Scientist: The target is competence protein TfoX from Bacillota, possibly a single domain of it: MGTPKNVAEELIAGVADVRIRAMMGEWLVYFREKMVGTIEDGHLYVTIVPAAEELLPNAVRQSPHAGAKPRLRVENVSDKAFLYALFAAMWEELPANRRKTLR

The starting nanobody, numbered sequentially along its chain, is: EVQLVESGGGLVQAGESLRLSCAASGSISGFTLLGWYRQPPGKQREGVAAIALGDYTAYAESVKGRFAISKANAKNTVYLQMNSLRPEDTAVYYCKVLMRGQVYWGQGTQVTVSS

The predicted pose of the binder on its target:
């Protein structure tokens, strides 16, 4: 249960424009300020958007934990260039971040 | 503001081939994803084939080994080579381009495969 920090960091190591944030022993994954998924129990799960479905046509659809919305589990996390390509395409179809105070 | 126009659809017999083209009105070199979708009669639109950054390709299981996606950047064109066509491949085929924060869709081209 849970994902150690070093495991999460290694998973996204080498993928540009990615940050992670801790959440209850697991990790939120952001690409260019949009949440693209989570790392839970050592597995990367991405939000289901059309681009993700097209690039991961065989991915298992799975709720990462009880009560969570289904996501796509990414099996090949060693190919960092692919992860970047996946996140970049997903970014185009994810909703814009909530606006902060206007200047 | 890129317009996409598909062509190459038509009526063919099962086992024959078609090549679909998707011409963009402007450069597609900034793409993050180039793709083909299809909408069979009475069904939801489904993904068929895609090219992502780094030229990674992906295909729906139902078309693997029969369809091939490609691009010609100099012509701003995406292609779908469709071999060994089956009646279940009958659908309107749509081109999709993701780039610069926008999703672009073509108007579609009809492919009808008779037995």
């Amino acid at each position: 249960m849970g994902t150690p920090k070093n495991v999460a960091e290694e998973l996204i190591a080498g993928v540009a424009d990615v940050r992670i944030r801790a959440m209850m022993g697991e990790w939120l994954v952001y690409f260019r300020e949009k949440m693209v998924g989570t790392i839970e129990d050592g597995h990367l799960y991405v939000t289901i958007v059309p681009a993700a479905e097209e690039l991961l046509p065989n991915a298992v659809r799975q709720s990462p934990h009880a009560g969570a919305k289904p996501r796509l589990r990414v099996e090949n996390v060693s190919d960092k260039a692919f992860l970047y390509a996946l996140f970049a395409a997903m970014w185009e179809e994810l909703p814009a971040n909530r606006r902060k105070t206007l200047r | 503001e890129v317009q996409l126009v598909e062509s190459g659809g038509g009526l063919v017999q099962a086992g024959e081939s078609l090549r679909l083209s998707c011409a963009a009105s402007g450069s597609i070199s900034g793409f993050t994803l180039l793709g083909w979708y299809r909408q069979p009669p009475g069904k939801q639109r489904e993904g068929v084939a895609a090219i992502a950054l780094g030229d990674y390709t992906a295909y729906a299981e139902s078309v693997k080994g029969r369809f091939a996606i490609s691009k010609a950047n100099a012509k701003n064109t995406v292609y779908l080579q469709m071999n060994s066509l089956r009646p279940e491949d009958t659908a309107v085929y749509y081109c999709k381009v993701l780039m610069r924060g926008q999703v672009y869709w073509g108007q579609g081209t009809q492919v009808t495969v008779s037995s």

Colleague: All structures and binding changes here are computed predictions, not laboratory measurements.

Scientist: The first mutation is L98→Y in the binder's CDR3, where leucine rests against the target's A89, E92 and E93. Does it reduce predicted binding?

Colleague: Yes, sharply. The variant has no reliable placement on the target, so its contacts are unknown. A rigid aromatic ring may be too bulky this close to the helix.

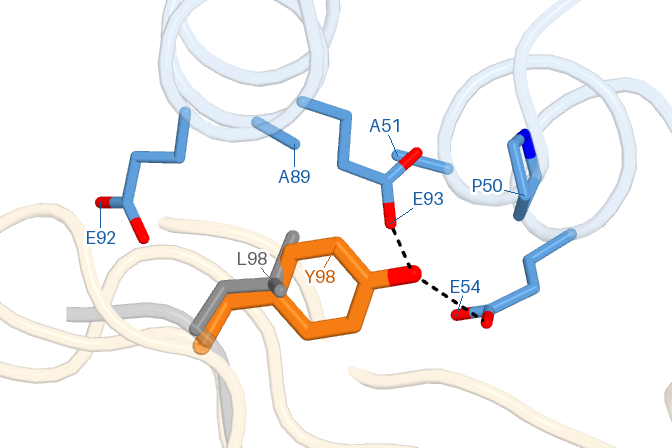
L98→Y near target A89, E92 and E93, with the old side chain gray, the new one orange and target residues blue. Here and below, any dashes link polar atoms that lie close in one sampled model; the text counts only contacts that most of the models share.

Scientist: Now L98→Y is combined with a change at CDR2's Y59, which only grazes target P57. Would Y59→W/L98→Y bind more weakly than the starting design, or more strongly?

Colleague: Much more weakly, the prediction says, again without a dependable pose. L98→Y does that alone, so all we learn about tryptophan is that it offers no rescue.

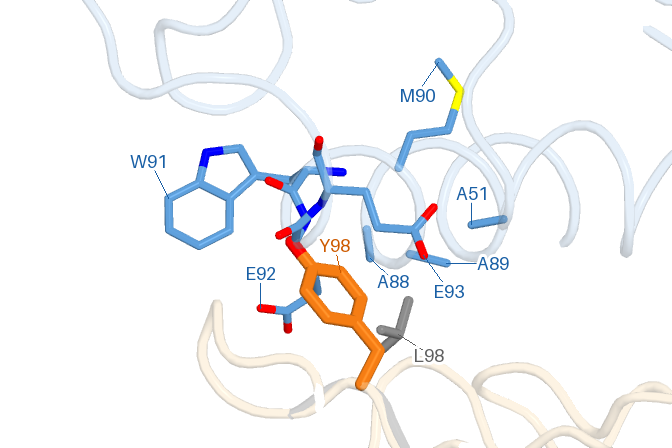
L98→Y overlaid on the earlier pose, near target A89, E92 and E93.

Scientist: Binder L33, in CDR1, sits against target A51, L55 and A89, and binder A52, in CDR2, also meets L55. Is L33→V/A52→I worse at binding?

Colleague: Yes, far worse in the model, with no settled complex. Shortening one side chain while enlarging the other could spoil the fit around target L55, but this pair cannot show which matters.

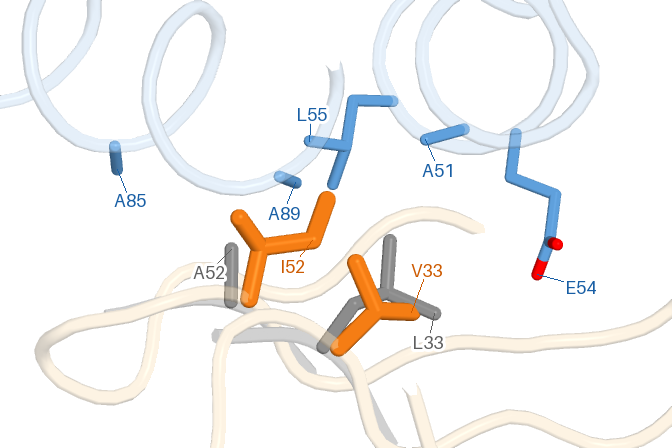
L33→V/A52→I overlaid on the earlier pose, near target A51, L55 and A89.

Scientist: CDR2's Y56 lies against target D79, A81 and F82, hydrogen bonding to D79 and the F82 backbone. How does Y56→R alter the interaction?

Colleague: The predicted interaction is greatly diminished, and the binder's position becomes uncertain. Arginine could in principle pair with D79, but it probably cannot replace a flat ring that covers nonpolar surface while presenting a hydroxyl.

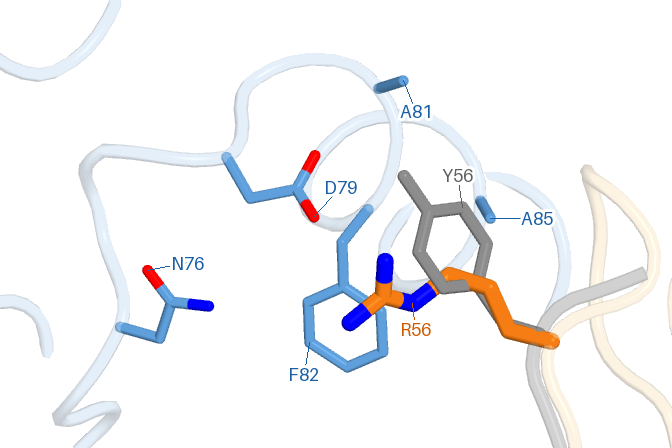
Y56→R overlaid on the earlier pose, near target D79, A81 and F82.

Scientist: Back to binder L33, between target A51, L55 and A89. Is L33→N bad news for binding?

Colleague: Yes, predicted binding suffers. Asparagine keeps the A89 contact and hydrogen bonds to target E54, but leaves A51 and L55, while binder T32 loses touch with A89. The new bond apparently cannot repay the lost hydrophobic packing.

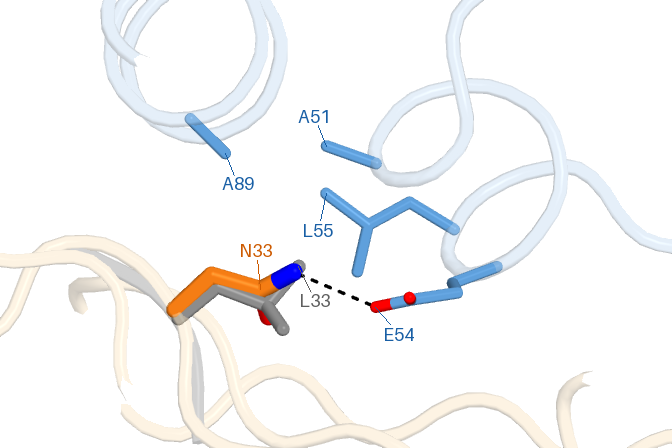
L33→N near target A51, E54, L55 and A89.

Scientist: Y56→N/Y59→F changes both binder tyrosines, the one bonded to target D79 and F82 and the one skimming P57. Does it reduce binding?

Colleague: Yes, heavily, in the prediction, and no trustworthy arrangement emerges. Losing the ring at 56 is the likelier cause, given its extensive contacts, though the mutations aren't separated.

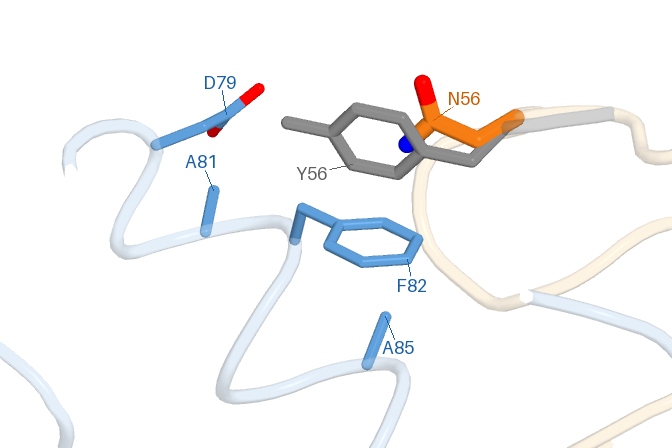
Y56→N overlaid on the earlier pose, near target D79, A81 and F82.

Scientist: CDR3's R100 makes only glancing contact with target E92. Would R100→G bind more weakly or more strongly?

Colleague: More strongly, the model predicts, so this becomes the working design. Glycine also just brushes E92, so the contacts don't explain the gain. Its backbone freedom may help the loop turn.

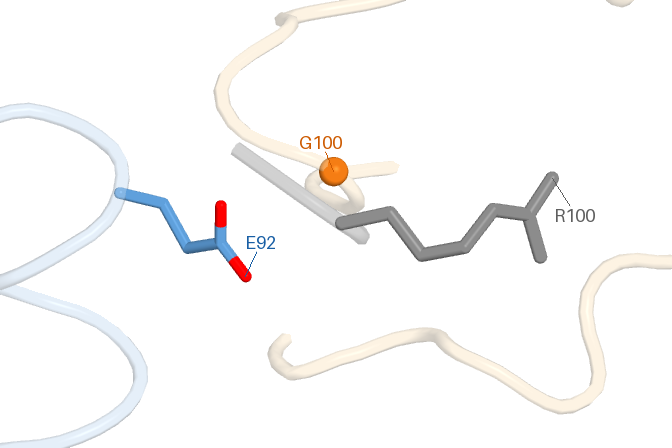
R100→G near target E92.

Scientist: Binder A58, in CDR2, nestles against target L55 and P57. Is A58→G worse at binding than the working design?

Colleague: Yes, it is predicted to be worse. Glycine loses those contacts and only skims target E54. Alanine's methyl group seems to fill a useful space where the target's helix gives way to a loop.

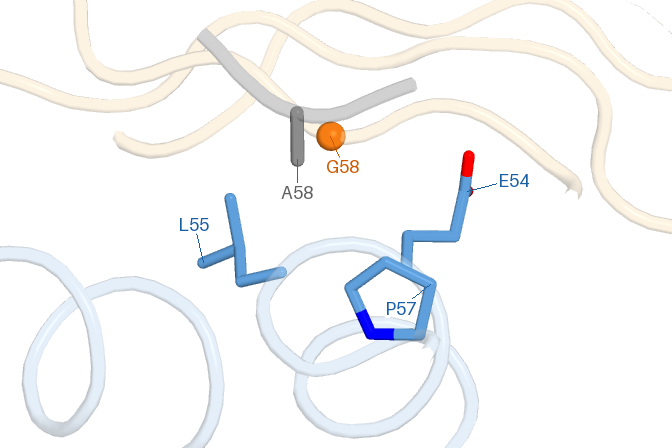
A58→G near target E54, L55 and P57.

Scientist: In the working design, binder L33 touches target E54 as well as A51, L55 and A89, and the backbone of CDR3's G101 hydrogen bonds to target E92. What does L33→Q/G101→W do to the interaction?

Colleague: It greatly diminishes it, computationally, leaving no credible docking. Glutamine brings polarity to a largely nonpolar patch, and tryptophan could distort the glycine's backbone. Either might be responsible.

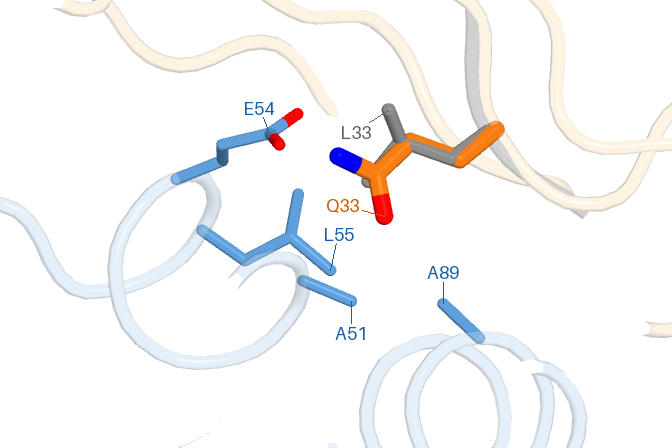
L33→Q overlaid on the earlier pose, near target A51, E54, L55 and A89.

Scientist: L33→G/Y56→D replaces both that leucine and the tyrosine lying against target D79, A81 and F82. Is that bad news?

Colleague: Yes, predicted binding falls steeply, and the pose is unresolved. Glycine would leave a hollow, while aspartate would bring negative charge near target D79. Their separate costs are unknown.

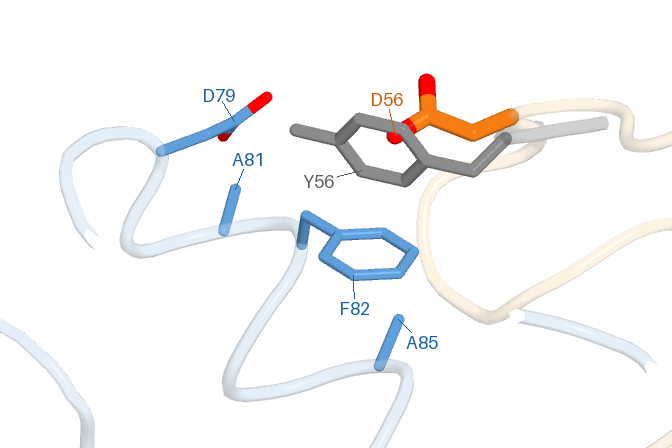
Y56→D overlaid on the earlier pose, near target D79, A81 and F82.

Scientist: Binder L98 contacts target A89, E92 and E93, and binder G101 bonds to E92 through its backbone. Does L98→A/G101→P reduce binding?

Colleague: Yes, the predicted loss is large, with no convincing complex. Proline has no backbone NH to donate to a glutamate, and alanine offers little reach. Both are plausible causes.

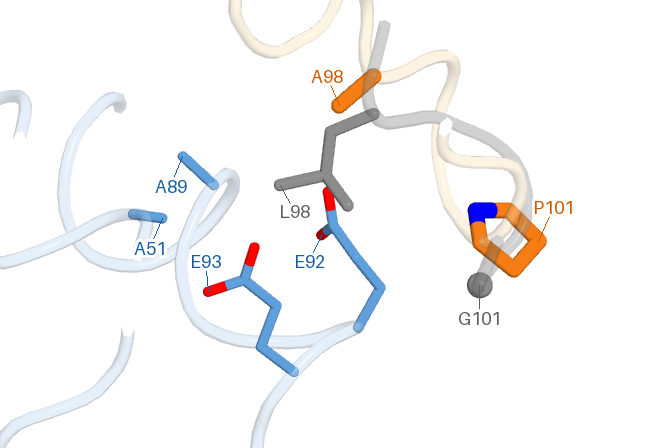
L98→A/G101→P near target A89, E92 and E93.

Scientist: Next is L33→V alone, replacing the leucine against target A51, E54, L55 and A89. Weaker than the working design, or stronger?

Colleague: Far weaker, by prediction, with no stable placement. So this mutation can be damaging without A52→I. Being hydrophobic is apparently insufficient: valine is shorter and branches nearer the backbone, so it probably misses leucine's fit.

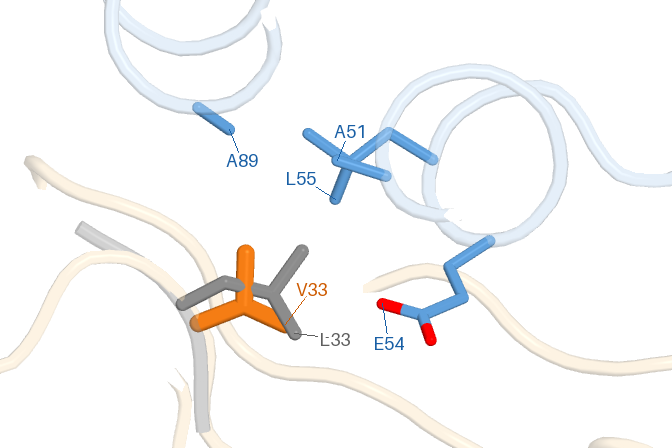
L33→V near target A51, E54, L55 and A89.

Scientist: CDR2's A50 now lightly touches target E54 and L55, and binder G100 grazes E92. Is A50→W/G100→L worse at binding?

Colleague: Yes, much worse as modelled, and the binding geometry is unclear. Tryptophan may crowd the target's helix, or leucine may restrict the CDR3 turn. The pair can't distinguish these.

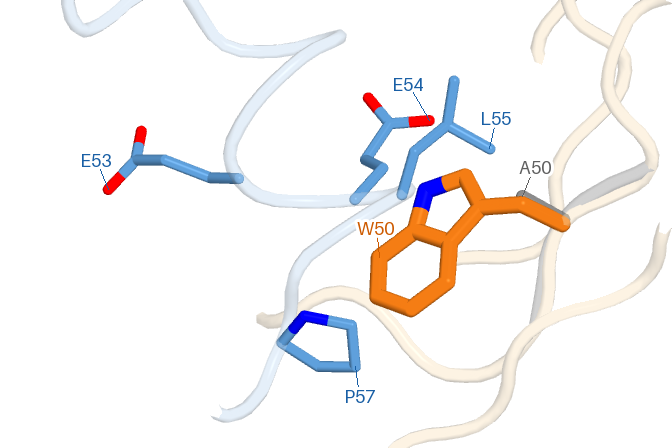
A50→W overlaid on the earlier pose, near target E54 and L55.

Scientist: CDR2's L53 leans on target Y84 and A85. How does L53→N change the interaction?

Colleague: The computed interaction is severely weakened, and no pose is dependable. Asparagine is near leucine in size, so polarity is the likely problem. A ring and a methyl group offer its amide little to replace water.

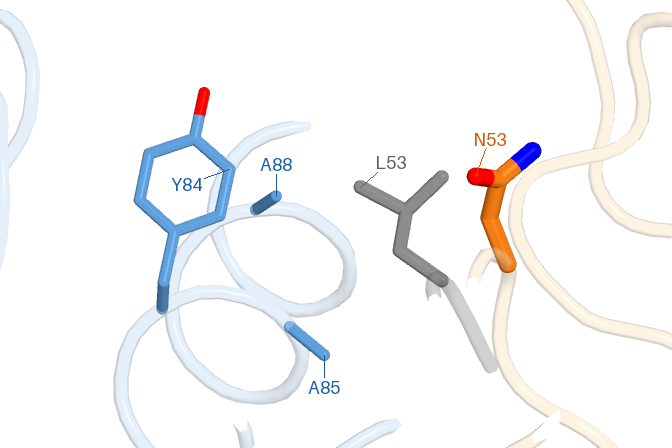
L53→N near target Y84, A85 and A88.

Scientist: The same swap comes in CDR3, where L98 meets target A89, E92 and E93. Is L98→N bad news?

Colleague: No, good news: predicted binding rises, and it joins R100→G in the working design. Asparagine stays against E92 and hydrogen bonds to E93 and the A89 backbone. Here the compact amide has polar partners, which probably explains why it suits this site and not position 53.

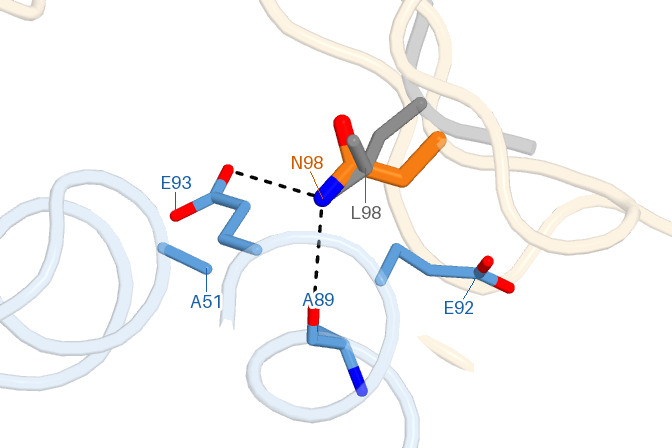
L98→N near target A89, E92 and E93.

Scientist: CDR1's G35 is just within reach of target E54, and binder Y56 still contacts D79, A81 and F82. Does G35→Q/Y56→N reduce binding?

Colleague: Yes, drastically, in the model, which cannot place the binder with confidence. Every replacement of Y56 has accompanied a large predicted loss, making it the suspect, but glutamine could also crowd the space glycine leaves.

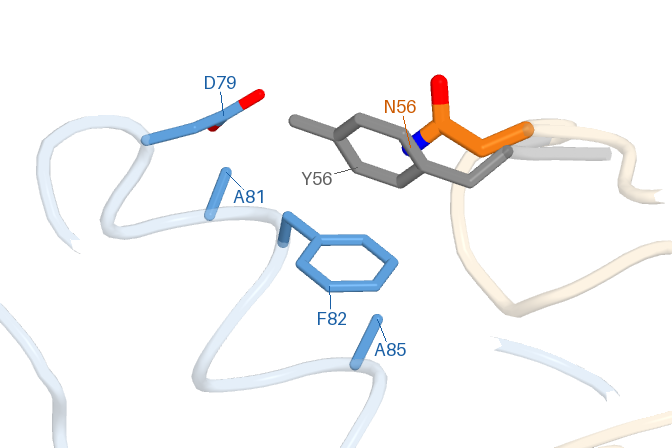
Y56→N overlaid on the earlier pose, near target D79, A81 and F82.

Scientist: CDR1's T32 sits against target A88, A89 and E92, and hydrogen bonds to E92. Would T32→E bind more weakly or more strongly?

Colleague: More weakly, the prediction suggests. Glutamate forms a salt bridge with the target's R32 and still touches A88 and E92, while binder M99 gains a backbone hydrogen bond to E92. But the original bond and the A89 contact are gone, and a negative charge now sits beside E92. Those costs appear to outweigh the gains.

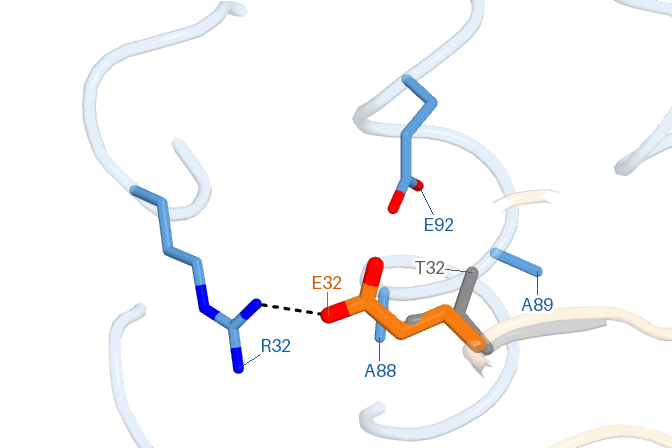
T32→E near target R32, A88, A89 and E92.

Scientist: The binder's G54, in CDR2, has no consistent target contact, and CDR3's Q102 makes a backbone hydrogen bond to target E92. Is G54→F/Q102→R worse at binding than the working design?

Colleague: No, it's predicted to be better, and both mutations are kept. Phenylalanine settles against target A81 and Y84, while arginine only grazes E92. The added nonpolar packing is an appealing explanation, but positive charge near the target's glutamates could also help, and neither mutation appears alone.

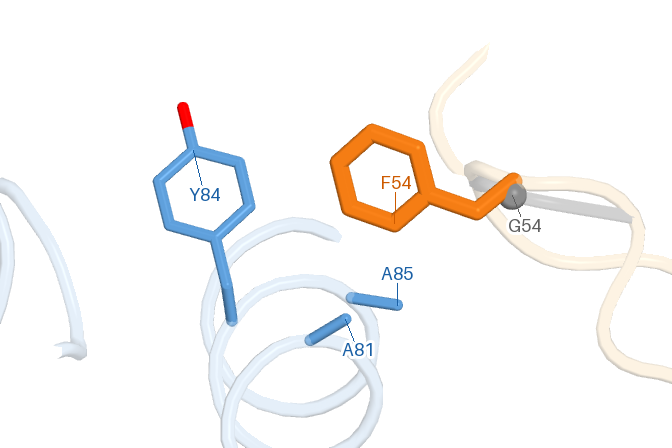
G54→F near target A81, Y84 and A85.

Scientist: Which design is best overall?

Colleague: The one carrying G54→F/L98→N/R100→G/Q102→R. It has a confidently modelled interface and is predicted to bind far better than the start: EVQLVESGGGLVQAGESLRLSCAASGSISGFTLLGWYRQPPGKQREGVAAIALFDYTAYAESVKGRFAISKANAKNTVYLQMNSLRPEDTAVYYCKVNMGGRVYWGQGTQVTVSS

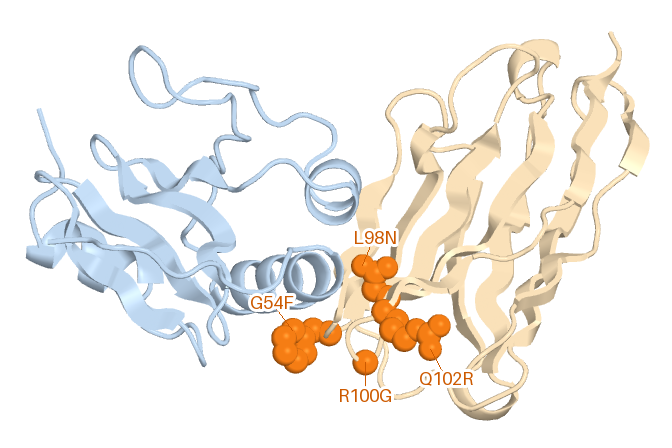
The whole final complex, with the target pale blue, the binder pale orange and side chains that differ from the start as orange spheres.

Scientist: What does this target want from a binder?

Colleague: The predictions favor well-fitted nonpolar side chains over the exposed faces of its helices. That means binder L33 against target A51, L55 and A89, binder L53 against Y84 and A85, and the small binder A58 beside L55. Binder Y56 supplies both a ring and hydrogen bonds around target D79 and F82. Binder F54 extends the coverage over A81 and Y84, though its benefit is established only together with R102.

Around the target's glutamates, the predictions favor hydrogen-bond donors and positive charge. Binder T32 and the G101 backbone engage E92, binder N98 engages E93, and glycine is preferred to arginine at 100. In the final model, binder K96 bridges target E54 and E93, and the framework's Y37 and E61 bond to target E54 and N58, respectively, although those binder positions are never varied.

The predictions argue against shortening L33, putting polar groups at 33 or 53, replacing Y56, removing the methyl at 58, placing a bulky ring at 98, or adding negative charge beside target E92. A new hydrogen bond or salt bridge seems to help only when it preserves the fit around it.